The target was an SCP domain-containing protein from Euteleosteomorpha.

Target sequence: MATVVQIVLWAWIIKHSGVCSDSLPENTSKRFRIECLEEHNRARSTVDPPARDMLFMTWDEGLAITAAAWARNCLFEHNVDLKDVRRMHATFSSVGENLWAGSPASHFNVKSAIKGWVDEVHEYDFDQNSCSGVCGHYTQVVWASSYKVGCAVQLCPNGVERTSFASREGAIFVCNYATA

Starting minibinder sequence: MRISMDVVNGVAYVRITPDDPEVDLEELYRRALQEIARRGYRPLDDPAIFLSDGNYYTLEYRVVQ

Computed backbone of the complex, before any changes:
Amino acid sequence: MATVVQIVLWAWIIKHSGVCSDSLPENTSKRFRIECLEEHNRARSTVDPPARDMLFMTWDEGLAITAAAWARNCLFEHNVDLKDVRRMHATFSSVGENLWAGSPASHFNVKSAIKGWVDEVHEYDFDQNSCSGVCGHYTQVVWASSYKVGCAVQLCPNGVERTSFASREGAIFVCNYATA
Amino acid sequence: MRISMDVVNGVAYVRITPDDPEVDLEELYRRALQEIARRGYRPLDDPAIFLSDGNYYTLEYRVVQ
Repeated sequence: MATVVQIVLWAWIIKHSGVCSDSLPENTSKRFRIECLEEHNRARSTVDPPARDMLFMTWDEGLAITAAAWARNCLFEHNVDLKDVRRMHATFSSVGENLWAGSPASHFNVKSAIKGWVDEVHEYDFDQNSCSGVCGHYTQVVWASSYKVGCAVQLCPNGVERTSFASREGAIFVCNYATA
Repeated sequence: MRISMDVVNGVAYVRITPDDPEVDLEELYRRALQEIARRGYRPLDDPAIFLSDGNYYTLEYRVVQ
């Protein structure tokens, strides 16, 4: 038989857990989808020099479902199932992926996560089509023939594995792209 | 280890590219705070920390000069 103290404690935990999780957008919400699309298309429309064959990116629910399923692992590692893309996405020849993780989860923001990928432009040499550092996430965001994207964010209350902040509450954000 | 820093609207963005992506968190803090001080800034509060899929960390500090 639960005591009054135990009942109040469980109600408090449930209530506070819900409040804490409300800091992240809902993956199926229209707002989340629109914000992801707008930030990708903004980056694609402002590339310098402009790309004449840049496709307008639209949402793909299948890619978003793939991103969400992977994000639930709370593991900072590329989705191993993308090696066999035909099993997951019969209509796409290849699927790309960008990852972001952060702590605390309350600081997650779609714009800042995508900006992190776009800011790799500082490492990119347009004349040699090369990078002095890491810029593959920027090139994936602005890949002219990529026309589909699906993203998901996942609260990781026990941390995101394979990060230096894996012991802290955090979030992982996953975007999948076709055609990569 | 490569370190760079930008300051925009009172926020310092310290980017650290370690040799090992699972580098110790305290080392990331130490190196970020060293760079902030070197650039003549002081942090106001605890940072947020992010890892982008290029194996670099970003630490975001609110700062003053």

All structures and changes in binding described here were computed by a model that assessed predicted interfaces, and none was measured.

## Mutant 1: F50W and S52T

The first mutant carried F50W, in the binder's third strand, and S52T, in the following loop, and its predicted affinity was higher than that of the starting design. F50 had packed against target W100, and the larger tryptophan kept that contact while also reaching G116. Glycine leaves a helix surface exposed, which may suit a broad, flat ring. S52 had only grazed the target, whereas T52, with its extra methyl group, packed against target W117. Binder L51 gained packing on target A101 and binder E60 a hydrogen bond to target H107, although binder D53 lost contacts with target L99. Either substitution could have produced the gain, and both were carried forward.

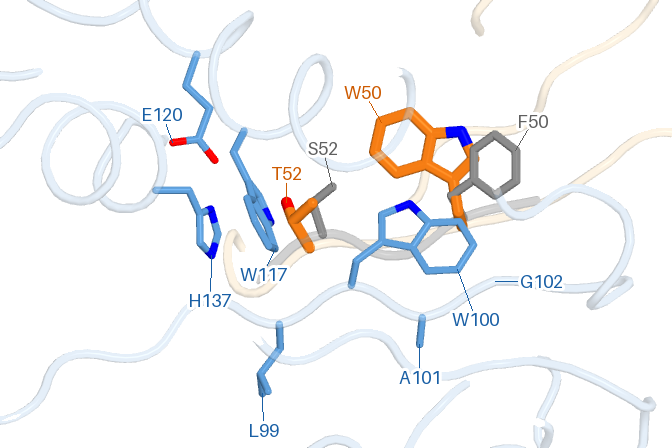
F50W and S52T near target W100, W117 and H137, with old side chains in gray, new ones in orange and target residues in blue. Here and below, any dashes link polar atoms that lie close in one sampled model; the text follows the consensus of the predictions, so the two can differ.

## Mutant 2: Y29L and E60G

With Y29L in the first helix and E60G in the fourth strand, predicted binding was essentially unchanged. Y29 had formed a hydrogen bond with target R168, which leucine only brushed, and glycine removed the bond between E60 and target H107. Binder W50 and L51 also lost some packing. Neither hydrogen bond seemed essential, perhaps because water competes well for exposed polar groups. Mutant 1 remained the best design so far.

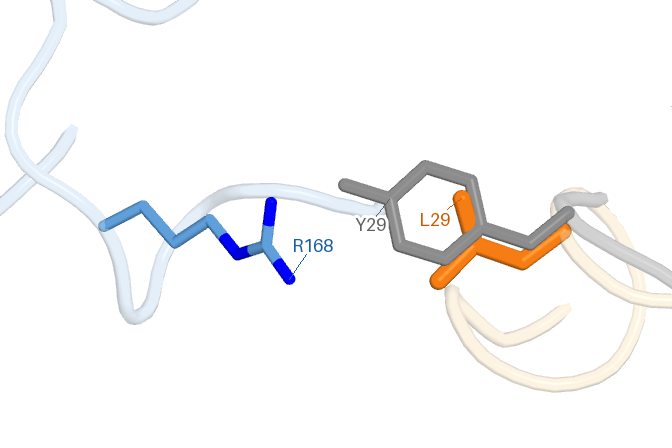
Y29L beside target R168.

## Mutant 3: P47Y and A48I

P47Y and A48I, at the entrance to the third strand, were together predicted to be very harmful. P47 had lain lightly against target P104, and tyrosine made only a glancing contact with target R168. I48 packed on target H107, as alanine had. Binder L51 lost its packing on target A101, and binder E60 its bond to H107. These modest changes did not explain so large a drop, although losing a rigid proline or adding a branched side chain may have disturbed the strand. Neither substitution was kept.

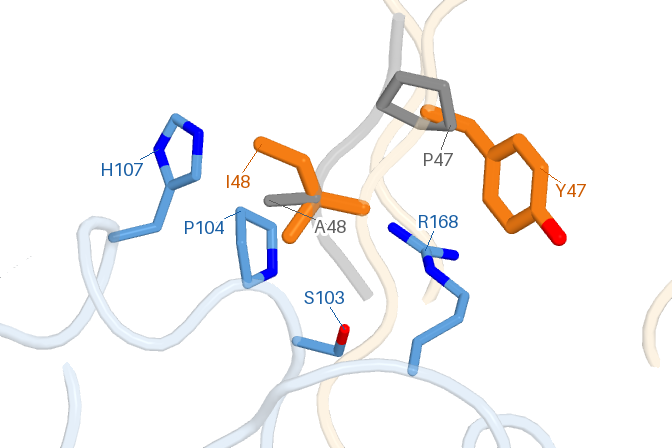
A48I and P47Y with target S103, P104, H107 and R168.

## Mutant 4: I49F and W50S

The mutant combining I49F and W50S, both in the third strand, was expected to be a far weaker binder. I49 had paired its backbone with target S103 and packed against F165, while W50 had covered target W100 and G116. The mutant could not be placed reliably on the target, so its contacts were unknown. Serine would cover little of the surface occupied by tryptophan, and phenylalanine might fit poorly in place of isoleucine, but these effects could not be separated. The pair was discarded.

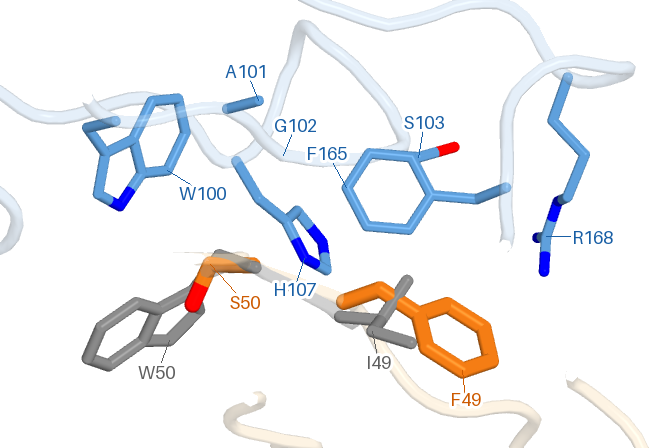
I49F and W50S with target W100, S103, H107 and F165.

## Mutant 5: L25Y and L28A

Introducing L25Y and L28A into the first helix reduced predicted binding. L25 had packed against target F165 and R168, whereas tyrosine packed against target S164 and formed a hydrogen bond with it. L28 had only skimmed S164, and alanine made no consistent contact. Binder V23 and Y57 both lost hydrogen bonds to S164, and binder L51 lost its packing on target A101. The tyrosine may have rearranged this patch, or the smaller alanine may have left the helix less well supported. Mutant 1 was retained.

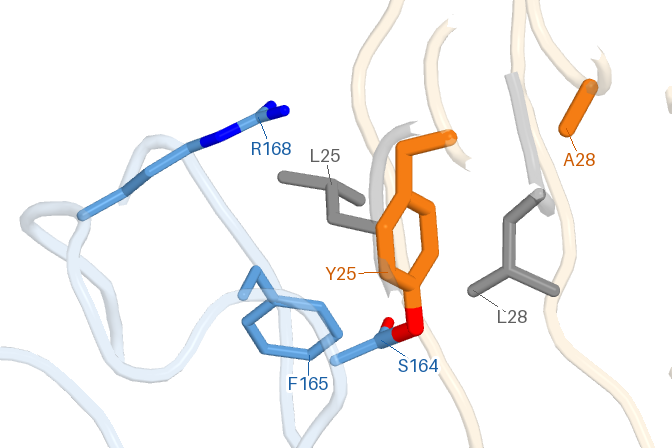
L25Y and L28A facing target S164, F165 and R168.

## Mutant 6: Y29F and G54S

The next mutant, with Y29F in the first helix and G54S in the loop after the third strand, was predicted to bind better. Without the hydroxyl group, F29 packed against target R168 in place of the earlier hydrogen bond, a reasonable arrangement because aromatic rings can lie along an arginine side chain. G54 had made no lasting contact, but serine packed against target V134. Neighboring binder D53 also gained packing on target F76. The benefit could not be assigned to one position, and this mutant became the best design so far.

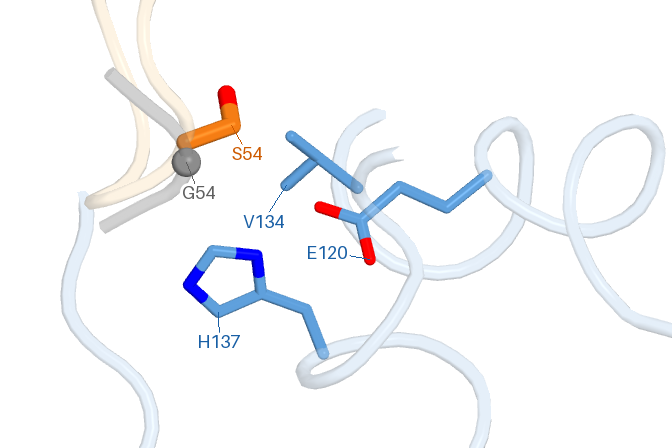
G54S near target E120, V134 and H137.

## Mutant 7: D45E and A48S

D45E, in a loop, and A48S, in the third strand, were predicted to be harmless but of no clear benefit. Neither acidic residue at position 45 engaged the target consistently. S48 preserved the packing of alanine on target H107 and added a hydrogen bond to it, while binder E60 lost its own bond to that histidine. Binder S54 gained a bond to target E120. This exchange of polar contacts apparently mattered little, and mutant 6 was kept.

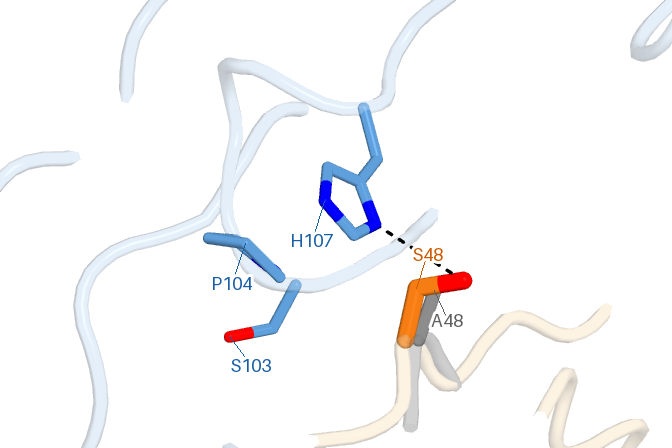
A48S beside target S103, P104 and H107.

## Mutant 8: V23N and Y57P

Predicted affinity was much lower with V23N, in the loop before the first helix, and Y57P, in the fourth strand. The V23 backbone had formed a hydrogen bond with target S164. Y57 had bonded to both the backbone and side chain of that serine and packed against it and target F165. Neither replacement maintained contact, and binder L25 and F29 also lost their packing on this target loop and the adjacent R168. A new salt bridge between binder R2 and target E123 did not compensate. Proline lacks both the aromatic ring and the backbone amide hydrogen used in strand pairing, making it a plausible, though not isolated, cause. The mutant was set aside.

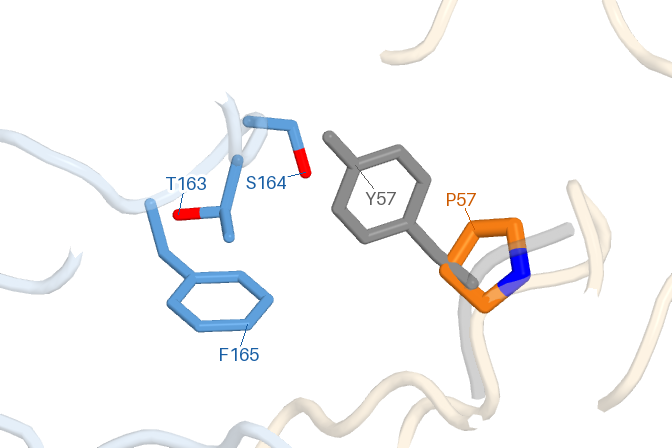
Y57P next to target T163, S164 and F165.

## Mutant 9: L51Y and N55A

A mutant bearing L51Y in the third strand and N55A in the following loop was predicted to bind worse. L51 had fitted among target F76, A101, T163 and F165. Tyrosine kept the backbone hydrogen bond to A101 and the packing on both phenylalanines, but no longer packed on A101 or T163. Binder V23 and Y57 also lost bonds to target S164. Position 55 only grazed target V134 with either side chain, which suggested that the long, rigid tyrosine was the more likely problem. Neither substitution was carried forward.

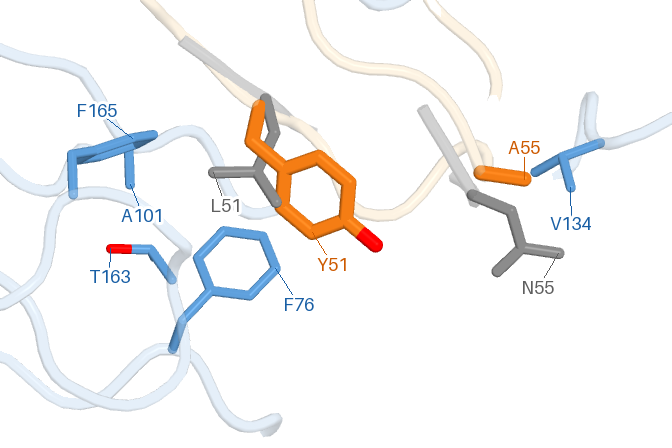
L51Y and N55A with target F76, A101, V134, T163 and F165.

## Mutant 10: L25H and T52H

Predicted binding was greatly reduced by L25H in the first helix together with T52H just beyond the third strand. In the best design so far, L25 packed against target F165 and R168, and T52 against target W117 and H137. No dependable binding arrangement emerged for the mutant. A polar imidazole may have been a poor replacement for leucine, or too bulky for the threonine site, but there were no contacts to distinguish these possibilities. Mutant 6 stayed in place.

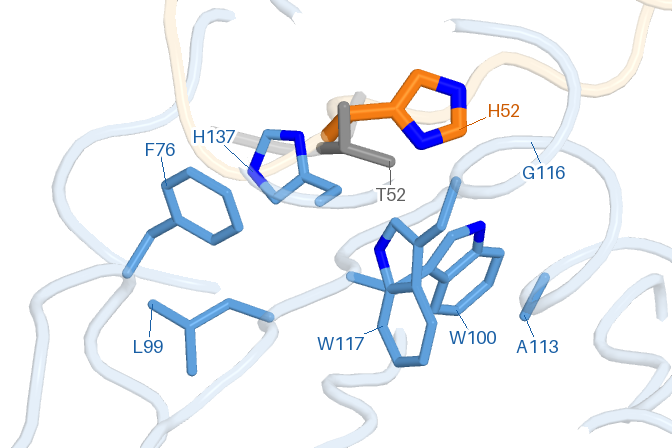
T52H among target L99, W100, W117 and H137.

## Mutant 11: I49Y and S54I

The combination of I49Y in the third strand and S54I in the following loop was predicted to be harmful. Y49 retained the backbone pairing with target S103 and the packing on F165, and added packing on S103 and a hydrogen bond to target R168. However, binder F29 no longer packed on R168, so the two rings may have competed for it. I54 gave up the contact of serine with target V134 and only brushed target F76 and R162, while binder D53 lost its packing on F76. The mutant was not retained.

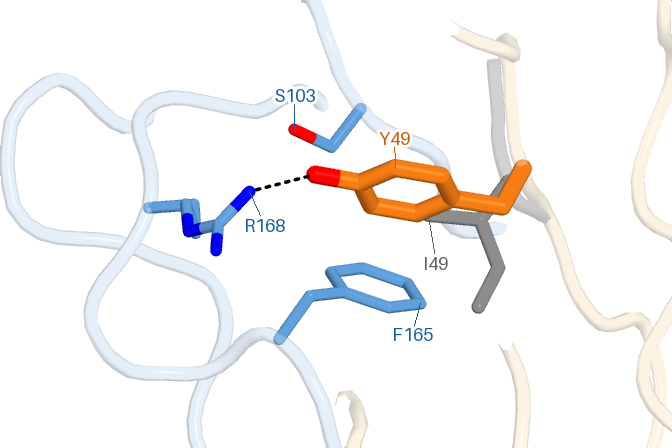
I49Y with target S103, F165 and R168.

## Mutant 12: L28K and L51F

With L28K in the first helix and L51F in the third strand, the design was expected to be a much weaker binder. Lysine, like leucine, made only marginal contact with target S164. F51 kept the backbone bond to target A101 and the packing on F76, T163 and F165, but lost packing on A101. Binder V23 also lost its bond to S164. These differences were small for such a large effect. Together with mutant 9, the result hinted that the site around position 51 suited leucine better than an aromatic ring, although lysine might also have destabilized the helix. Both substitutions were dropped.

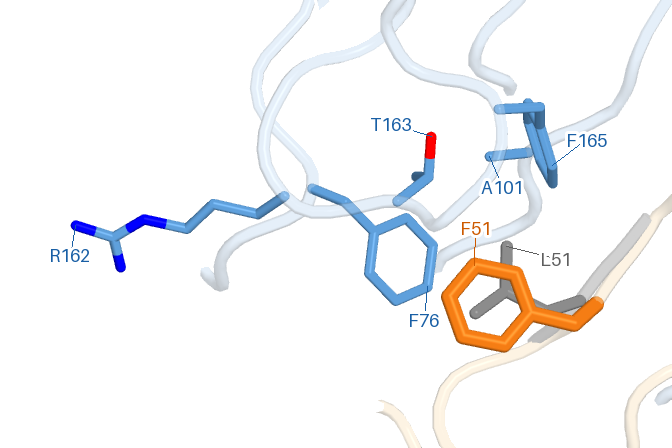
L51F among target F76, A101, T163 and F165.

## Mutant 13: D24P and A48F

D24P, just before the first helix, and A48F, in the third strand, were jointly predicted to be helpful. Alanine had reached only target H107, whereas F48 spread across W100, G102, S103 and H107. The flat ring presumably covered surface that alanine, serine and isoleucine had left open. D24 had made no stable contact and P24 only skimmed target S164, although proline can favor the start of a helix. Binder E22 gained packing on target R162, and binder E60 lost its bond to H107. This mutant replaced mutant 6 as the best design so far.

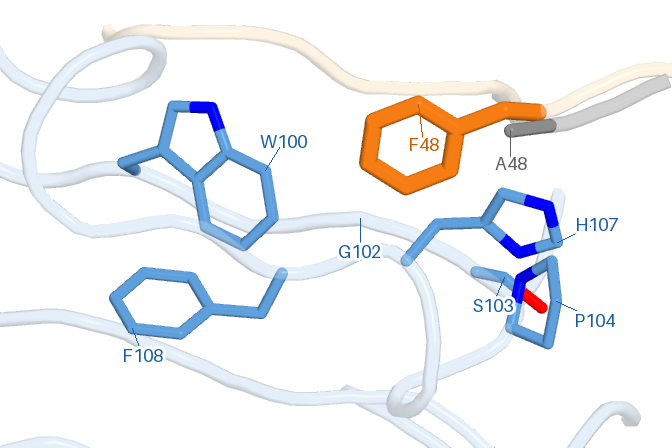
A48F against target W100, G102, S103 and H107.

## Mutant 14: F48A and S54G

Returning two positions to their starting residues, through F48A and S54G, lowered predicted affinity. A48 again packed only on target H107, giving up W100, G102 and S103. S54, which in mutant 13 formed a hydrogen bond with target E120, became a glycine that merely grazed target V134 and H137. Binder E60 regained its bond to H107 without making up the difference. Because P24 was still present, the result supported a contribution from F48, S54 or both. Mutant 13 was kept.

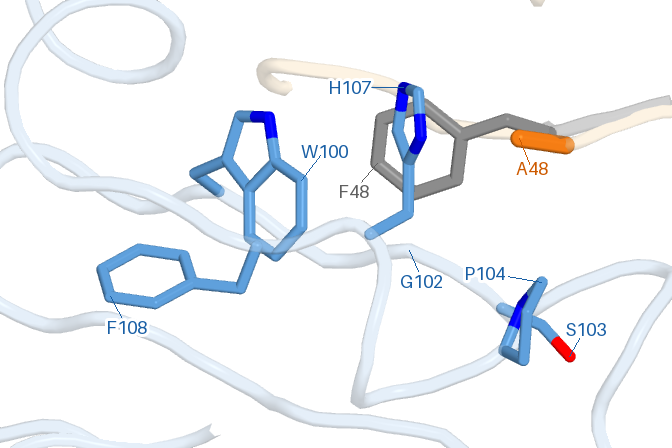
F48A with target W100, G102, S103 and H107.

## Mutant 15: W50F and D53N

The design was predicted to bind worse after W50F in the third strand and D53N in the following loop. F50 still packed against target W100 but did not reach G116, and binder L51 lost its packing on target A101, reversing gains seen in mutant 1. N53 packed against target H137 just as aspartate had. The contacts therefore pointed to the smaller ring at position 50, although removal of the negative charge could also have contributed. The pair was not adopted.

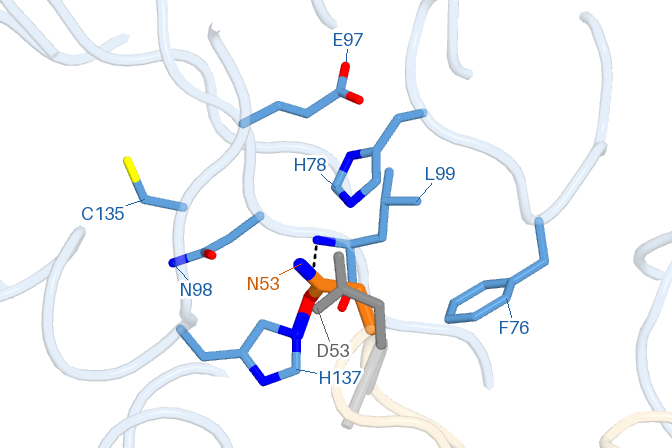
D53N near target F76, H78, L99 and H137.

## Mutant 16: L25Y and S54H

L25Y in the first helix and S54H in the loop after the third strand improved predicted binding. L25 had packed on target S164, F165 and R168. Tyrosine lost F165, kept the other contacts and formed a backbone-to-backbone hydrogen bond with S164, while binder V23 and Y57 lost bonds to that serine. Position 54 exchanged its bond to target E120 for packing on F76 and R162 and a hydrogen bond to the R162 backbone. Histidine offers both a flat ring and polar nitrogens, which may explain why it engaged residues that isoleucine had only brushed. Binder E22 gained a salt bridge with R162, although binder D53 now lay near the like-charged target E120. L25Y had also been part of mutant 5, where predicted binding fell, so the different outcome could reflect H54, the retained L28 or the intervening substitutions. Both substitutions were carried forward.

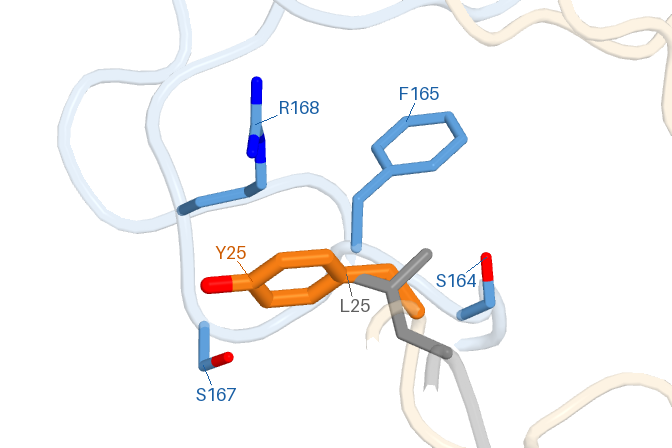
L25Y beside target S164, F165, S167 and R168.

## Final design

Mutant 16 was the best design overall. It differed from the start by D24P, L25Y, Y29F, A48F, F50W, S52T and G54H, its interface was modelled with confidence, and its predicted affinity was far higher.

Final sequence: MRISMDVVNGVAYVRITPDDPEVPYEELFRRALQEIARRGYRPLDDPFIWLTDHNYYTLEYRVVQ

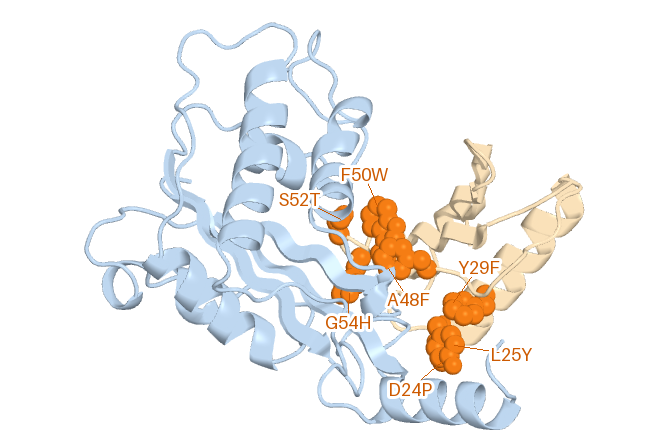
The final complex, with the target in pale blue, the binder in pale orange and side chains that differ from the start as orange spheres.

## What the predictions favored

The predictions favored a binder strand paired with the target, joining the backbones of I49 and L51 to target S103 and A101. Along this strand, they favored broad aromatic side chains at binder positions 48 and 50, with phenylalanine over target W100, G102, S103 and H107 and tryptophan over W100 and G116. Positions 49 and 51, which faced target F165, did best with isoleucine and leucine. In the following loop, the preferred residues were a compact threonine at 52 against target W117 and a histidine at 54 against target F76 and R162, with D53 retained beside target H137.

The target segment from R162 to R168 formed the other main part of the interface. Binder Y57 and the helix residues Y25, L28 and F29 supplied aromatic or nonpolar packing there, and the acidic E22 met R162. Side-chain hydrogen bonds to target H107 or R168 appeared dispensable.

Because every mutant carried two substitutions, individual preferences remained inferences. With that caution, the predictions argued against aromatic rings at binder positions 49 and 51, smaller side chains at 50, histidine at 25 together with histidine at 52, tyrosine at 47 together with isoleucine at 48, and proline in place of Y57.